# Reading a nanobody interface on RlpA

The target is RlpA, an endolytic peptidoglycan transglycosylase from Pseudomonadota, and the sequence used here may be a single domain of it. The binder is a nanobody of 114 residues.

Target sequence: MIVRAITVACVAFWLASAKGDAAGSCQRGVASFYGRWHHGKRTASGAPFDMNASTAASIRLPLGTMVLVTNLANGRSEVVRINDRGPYVRGRIIDLSQGTARRLGFEQAGLATVTVCVIRKAAAER

Starting nanobody: QVQLVESGGGLVQVGGSLRLSCVVSGSEFELATIGWYRQAPGKRREMVADIRFLDNTDYAGSVKGRFTISRDNAKKTSYLQMNNVKPEDTGVYYCRLILFSSYWGQGTQVTVSS

This is the structural model for those sequences.
């Protein structure tokens, strides 16, 4: 009966590229999206979720981080801001707004393989 | 307090050209997606073109090859160059800024006459 833990904190991974070195750091993985069931509800950043805006949820990236998301199937890309937490599903690295998924061309498919590259860090460690 | 102001609309003869402008204030313009949409009488508003970060563009099939979207980040302005216009291009043209929120302009009328 061991384990427990927790939440540790993935923070470690994301530490640190404090000096613009984080610009261009990228992760590849699966994206999904969320939309009308969440529209208008408060995000982890405190702002209401706008399903039409360029925003996303991430477990690891700090709130306020700006990333370039590229759909590898079609090369479309969009800048989004991390304003929420999740997804809590194994194998998914980011949940985009439904509007972002539509503009990236995967709304009907529901999922896409993307790259997520940090282009601006969040304003301070929080 | 993001504001978008479209201009450049008016009458244009079939086959002619017109350039629309959208000036944006109050946002990080160069990171945003800027879209042009139009609404013809009795129809739903439809996308015409957009330009995204690093100037990647998309066009509706009905305007591809005739319209060109561009932007000038220093002037915080997007342009829609409309060439070889057709009667079905008549409508109110709206500029849209999409970033961490989504904003619309008030629209500018384009009327294509024979």
């Amino acid at each position: 009966m061991i384990v427990r833990a927790i939440t540790v904190a993935c923070v470690a991974f994301w530490l640190a590229s404090a000096k613009g070195d984080a610009a261009g750091s990228c992760q590849r993985g699966v994206a999904s999206f969320y939309g009308r069931w969440h529209h208008g509800k408060r995000t982890a950043s405190g702002a209401p979720f706008d399903m039409n805006a360029s925003t996303a949820a991430s477990i690891r990236l700090p709130l306020g981080t700006m990333v370039l998301v590229t759909n590898l199937a079609n090369g479309r890309s969009e800048v989004v801001r991390i304003n929420d937490r999740g997804p809590y599903v194994r194998g998914r690295i980011i949940d985009l707004s439904q509007g972002t998924a539509r503009r990236l061309g995967f709304e009907q498919a529901g999922l896409a393989t993307v790259t997520v590259c940090v282009i601006r860090k969040a304003a301070a460690e929080r | 307090q993001v504001q978008l102001v479209e201009s450049g609309g008016g009458l244009v003869q079939v086959g002619g050209s017109l350039r629309l402008s959208c000036v944006v204030s109050g946002s990080e313009f160069e990171l945003a997606t800027i879209g042009w949409y139009r609404q013809a009488p009795g129809k739903r508003r439809e996308m015409v073109a957009d330009i995204r970060f690093l100037d990647n563009t998309d066009y509706a099939g009905s305007v591809k090859g005739r319209f060109t979207i561009s932007r000038d980040n220093a002037k915080k302005t997007s342009y829609l160059q409309m060439n070889n216009v057709k009667p079905e291009d008549t409508g109110v043209y709206y500029c849209r800024l999409i970033l961490f929120s989504s904003y619309w302009g008030q629209g500018t009328q384009v009327t294509v006459s024979s």

The site on RlpA spans strands (M66, L68, R76 to V79, R81 and R120), a loop (D50 and N52 to S54) and a helix (R102 and R103). Numbering runs sequentially along each chain and follows no antibody scheme.

Every structure and outcome here is a computed prediction, with no laboratory measurement behind it. Each mutant is compared with the reference, meaning the best design so far, and its changes are kept only if it ranks better.

## CDR3 and the target's loop

What does I to E at position 98, in CDR3, do?

Result: It is predicted to be very harmful. The binder's I98 rests against the target's A53 and R103, and with glutamate the model cannot place the nanobody with confidence. Trading a hydrophobic contact for a charge may be costly in this setting, but there is no reliable structure to confirm that.

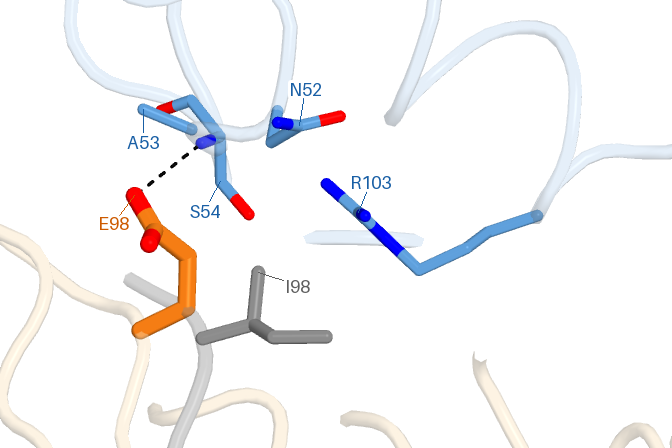
I to E at binder position 98 with the target's N52, A53, S54 and R103, showing the old side chain in gray, the new one in orange and target residues in blue. In every panel, a dashed line is a polar contact in that particular model; only those that persist from model to model count as bonds in the text.

How does S to Y at position 102, further along CDR3, fare?

Result: The mutant ranks worse. The serine only brushes the target's D50 and N52, while tyrosine packs against both. The binder's I98 and F100 gain contact with the target's S54, but L99 loses its backbone hydrogen bond to that residue. The large ring may be nudging CDR3 out of position.

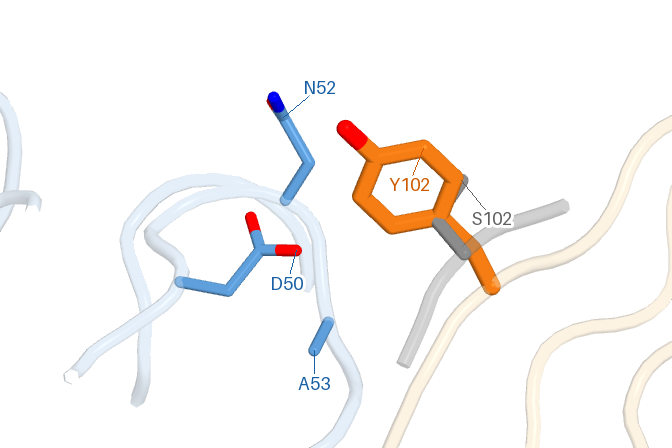
S to Y at binder position 102, with the target's D50, N52 and A53.

What about S to Y at position 101, next door?

Result: This change is predicted to be harmless, with no clear gain. The serine grazes the target's D50 and A53, and tyrosine adds only glancing contact with A47 and P48. New hydrogen bonds, from binder T33 to target E78 and from the backbone of binder S102 to target D50, leave the ranking about where it was.

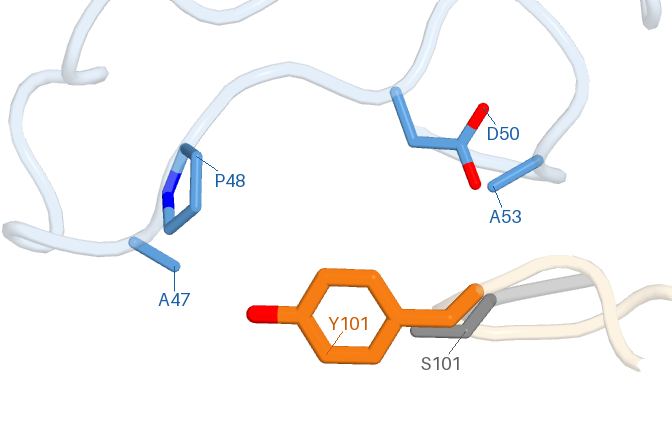
S to Y at binder position 101, with the target's A47, P48, D50 and A53.

## CDR2 and the neighboring loops

What happens with R to T at position 52, in CDR2?

Result: The mutant is predicted to bind better and becomes the reference. The binder's arginine sat close to the target's R76, positive against positive. Threonine is small and neutral, and it packs against the target's R103, a contact that binder T33 also gains and I98 gives up. The binder's D50 forms a salt bridge with target R102, and F53 reaches target E78. Relief from repulsion plausibly lets CDR2 settle in.

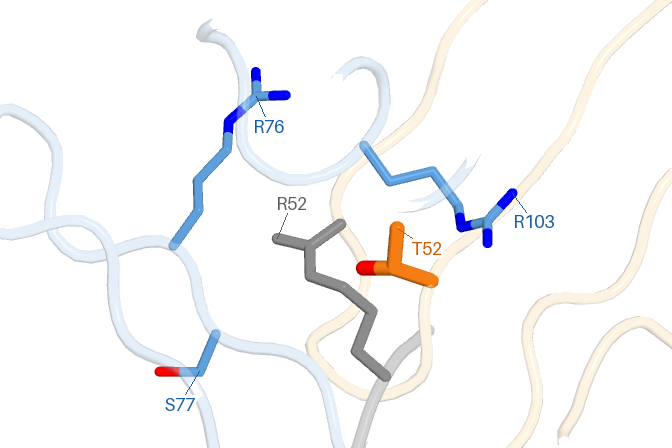
R to T at binder position 52, with the target's R76, S77 and R103.

Back in CDR3, how does S to N at position 102 compare?

Result: It comes out behind in the prediction. Asparagine turns a faint touch on the target's D50 into a hydrogen bond, but the binder's E28 loses its salt bridge with target R120. As with tyrosine, a larger side chain improves the local contact while something slips elsewhere.

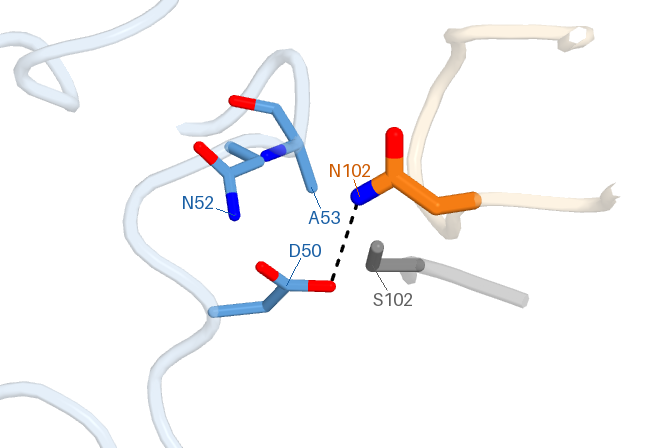
S to N at binder position 102, with the target's D50, N52 and A53.

What is the effect of L to K at position 54, in CDR2?

Result: The change is predicted to be helpful, and the reference now carries it along with T52. Leucine packs against the target's S77, which lysine scarcely reaches, so the contacts do not explain the gain. A polar side chain may simply suit this spot better than a greasy one.

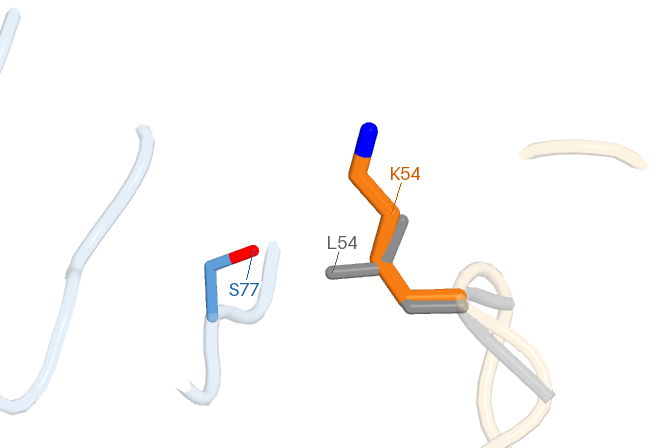
L to K at binder position 54, with the target's S77.

Does N to D at position 56, also in CDR2, make a difference?

Result: The mutant ranks about level, so asparagine stays. Both side chains lie against the target's R76, and in the mutant the binder's D58 forms a salt bridge with that arginine. The added negative charge looks complementary but brings no clear predicted benefit.

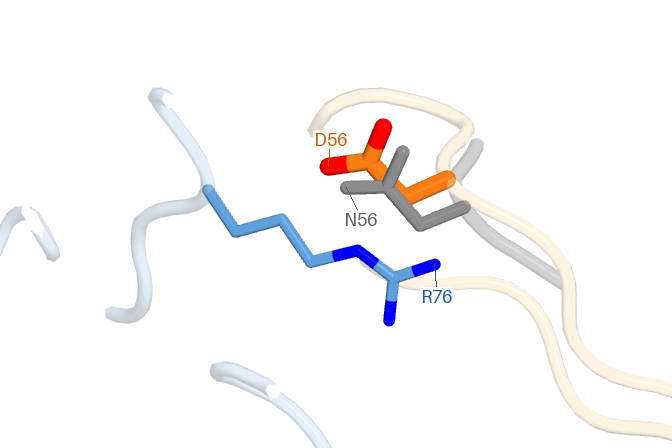
N to D at binder position 56, with the target's R76.

How does the model treat D to T at position 58, in the same loop?

Result: This mutant is less likely to bind, by the model. In the reference, the binder's D58 makes a salt bridge with the target's R102, whereas threonine finds no lasting partner. Binder T52 also loses target R103, and binder N56 loses target R76. A hold on R102 may help keep this stretch of CDR2 seated.

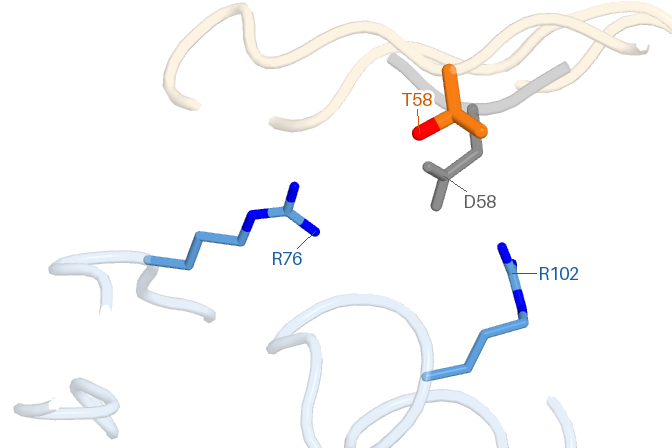
D to T at binder position 58, with the target's R76 and R102.

## Along the strands and the helix

What follows from E to D at position 28, in CDR1?

Result: The prediction hardly moves, and glutamate is retained. The binder's E28 forms a salt bridge with the target's R120, while aspartate, one carbon shorter, makes no stable contact. The bridge therefore seems dispensable, which also makes its loss a weak explanation for the earlier result with asparagine at position 102.

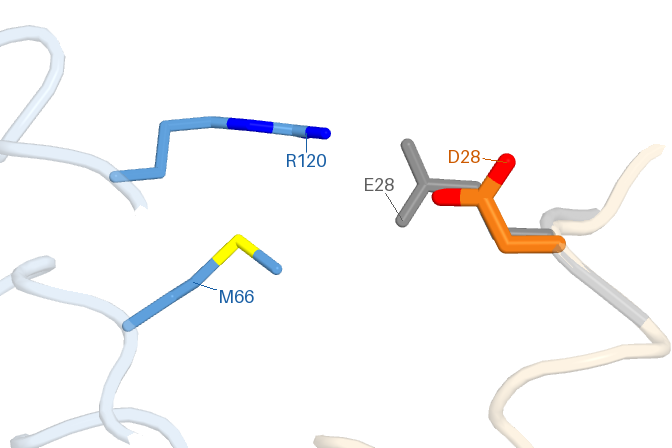
E to D at binder position 28, with the target's M66 and R120.

Where does F to V at position 53, in CDR2, leave the design?

Result: It is predicted to bind worse. The phenylalanine covers the target's E78 and V79, but valine reaches only V79, and the binder's F100 loses contact with target V79 and V80. New contacts from binder T33, D50 and T52 do not make up for this. The broad ring probably covers the strand in a way a small side chain cannot.

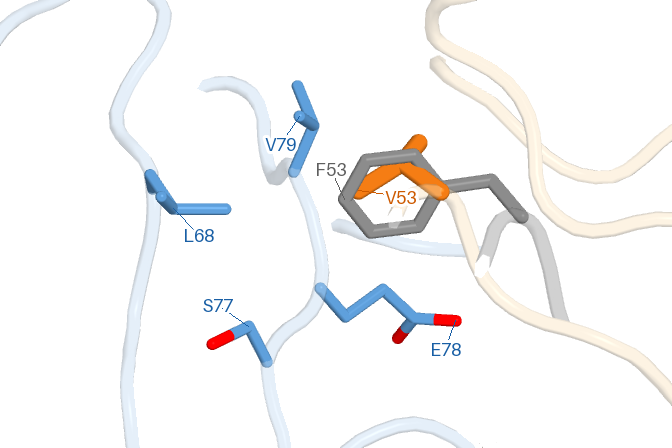
F to V at binder position 53, with the target's L68, S77, E78 and V79.

And T to V at position 52, its neighbor?

Result: The change is predicted to be harmful. Valine has nearly the shape of threonine and still packs against the target's R103. Although binder L99 gains a backbone hydrogen bond to target S54, the binder's N56, D58 and R96 lose their respective contacts with target R76, R102 and N52. Taken with the arginine result, this suggests a preference for something small, neutral and polar.

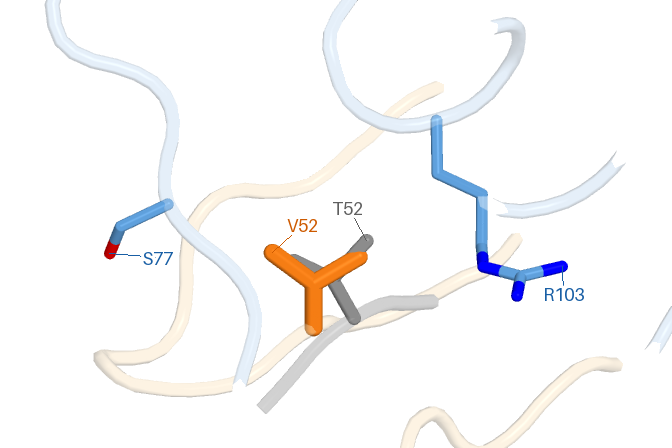
T to V at binder position 52, with the target's S77 and R103.

## Across the binding face

How does S to Q at position 102, in CDR3, turn out?

Result: It ranks worse. Glutamine only skims the target's D50 and N52, while binder T52 loses target R103 and binder R96 loses target N52. Tyrosine, asparagine and glutamine all trail serine here, so small size is probably what matters.

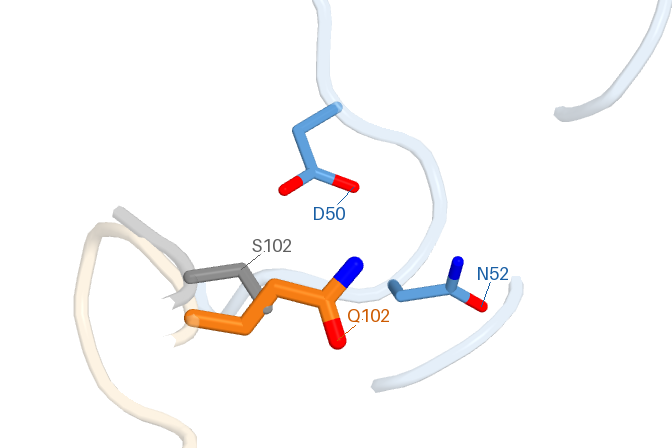
S to Q at binder position 102, with the target's D50 and N52.

What happens when D to S at position 58 in CDR2 is combined with I to E at position 98 and S to D at position 101 in CDR3?

Result: The mutant comes out ahead in the prediction, and all three changes enter the reference. The binder's S58 replaces the salt bridge to target R102 with a hydrogen bond and packing, keeping a hold that threonine lacked. E98 retains the isoleucine's contact with target A53, packs against S54 and hydrogen-bonds to its backbone, and forms a salt bridge with R81. The binder's D101 lightly touches target R81, where serine had grazed A53.

The nanobody also shifts. Its T33 hydrogen-bonds to target E78, and its framework residues Y37 and M47 meet target N52 and R102. Binder R96, L99 and F100 give up contacts with target N52, S54 and V79, respectively. This comparison cannot credit any one change, but it shows that E98, so damaging earlier, can fit when its surroundings differ.

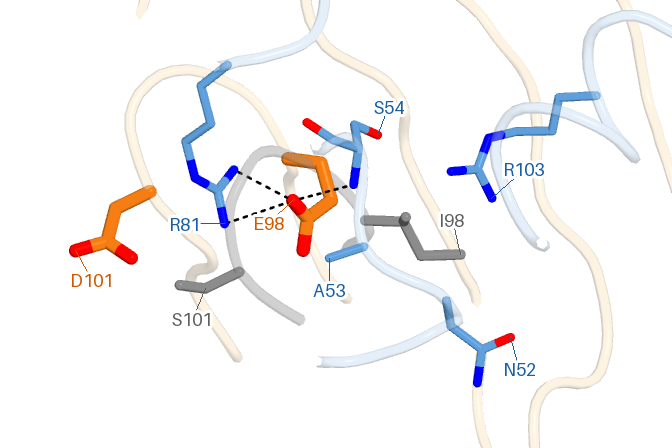
I to E at binder position 98 and S to D at position 101, with the target's N52, A53, S54, R81 and R103.

In this background, what does N to D at position 56 do?

Result: It is again predicted to be neutral and is not kept. Aspartate preserves the packing against the target's R76 and now forms a salt bridge with it directly. The attraction may be offset by the cost of pulling water away from both charges.

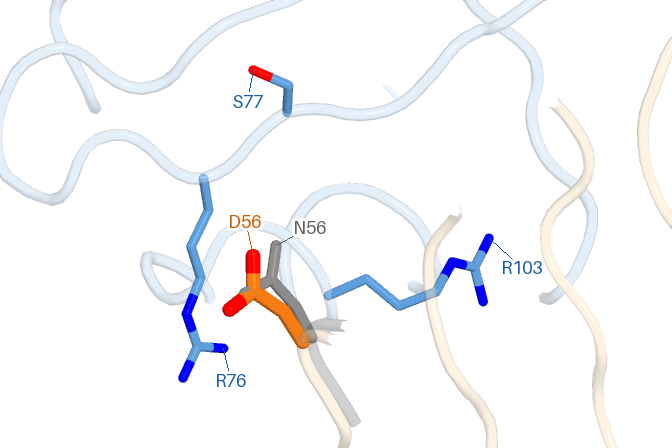
N to D at binder position 56, with the target's R76, S77 and R103.

Does A to S at position 32, in CDR1, matter?

Result: The two designs rank about the same, and alanine stays. Neither side chain makes lasting contact with the target, which probably explains the indifference. The binder's F100 picks up a contact with target R120, to little effect.

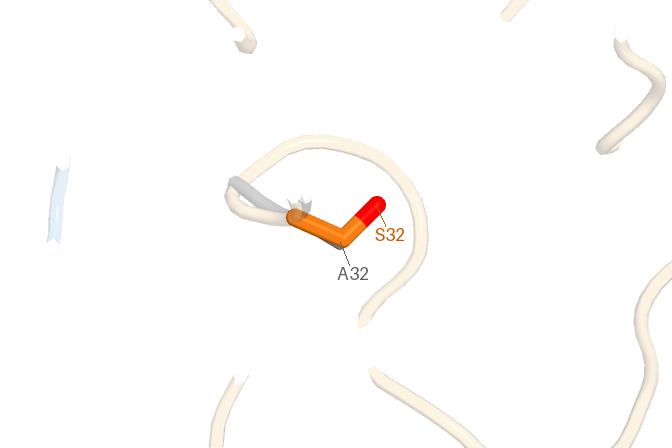
A to S at binder position 32, with no target residue near enough to be drawn.

What does E to I at position 98, restoring the original CDR3 residue, do?

Result: The mutant is predicted to bind far worse. Isoleucine keeps the contact with the target's A53 but cannot make the hydrogen bond to S54 or the salt bridge to R81. The nanobody shifts, regaining the older contacts of its R96, L99 and F100 and losing the newer ones of T33, Y37 and M47. This isolates E98 as important to the current arrangement, though it does not reveal which of the other changes made glutamate acceptable.

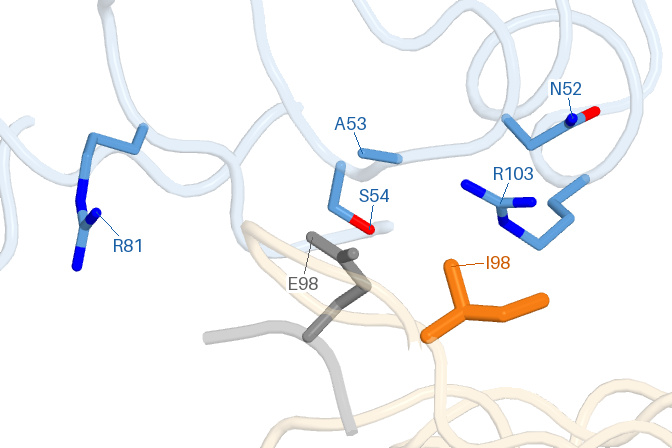
E to I at binder position 98, with the target's N52, A53, S54, R81 and R103.

How does D to I at position 50, in CDR2, fare?

Result: It is much less likely to bind, by the model. The binder's D50 forms salt bridges with the target's R102 and R103 and packs against R103. With isoleucine, no reliable placement of the nanobody emerges. A hydrophobic side chain cannot balance those arginines, so the aspartate is probably an anchor.

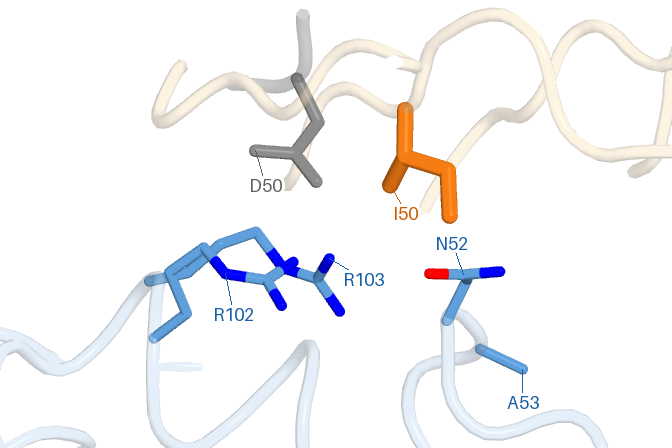
D to I at binder position 50, with the target's N52, A53, R102 and R103.

## What RlpA wants from a binder

The best design is the mutant that combined S58, E98 and D101 with the earlier T52 and K54. It ranks far better than the starting nanobody, and its predicted interface is confident.

Final nanobody: QVQLVESGGGLVQVGGSLRLSCVVSGSEFELATIGWYRQAPGKRREMVADITFKDNTSYAGSVKGRFTISRDNAKKTSYLQMNNVKPEDTGVYYCRLELFDSYWGQGTQVTVSS

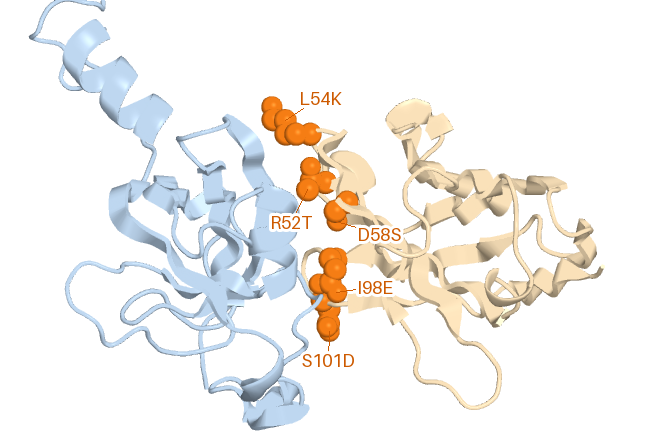
The final complex, with the target in pale blue, the binder in pale orange and the side chains that differ from the start as orange spheres.

The predictions favor acidic side chains at two binder positions. D50 meets the target's R102 and R103, and E98 links the target's R81 and S54, although glutamate there is favored only in the company of the other changes. Charge pairing counts for little elsewhere: losing the bridge from binder position 28 or adding one from position 56 makes no clear difference.

Along the strands, the model prefers a broad hydrophobic side chain at binder position 53, where phenylalanine covers the target's L68 and S77 to V79. The binder's L99 and F100 pack against target M66, though neither was varied. The rest of CDR2 does best with a small, neutral, polar residue at 52, lysine over leucine at 54, and a side chain at 58 that can engage the target's R102.

The predictions argue against a positive charge at binder position 52, close to the target's R76, and against valine there. They also disfavor a hydrophobic replacement for the binder's D50, reverting E98 once the design has settled around it, and enlarging the serine at binder position 102.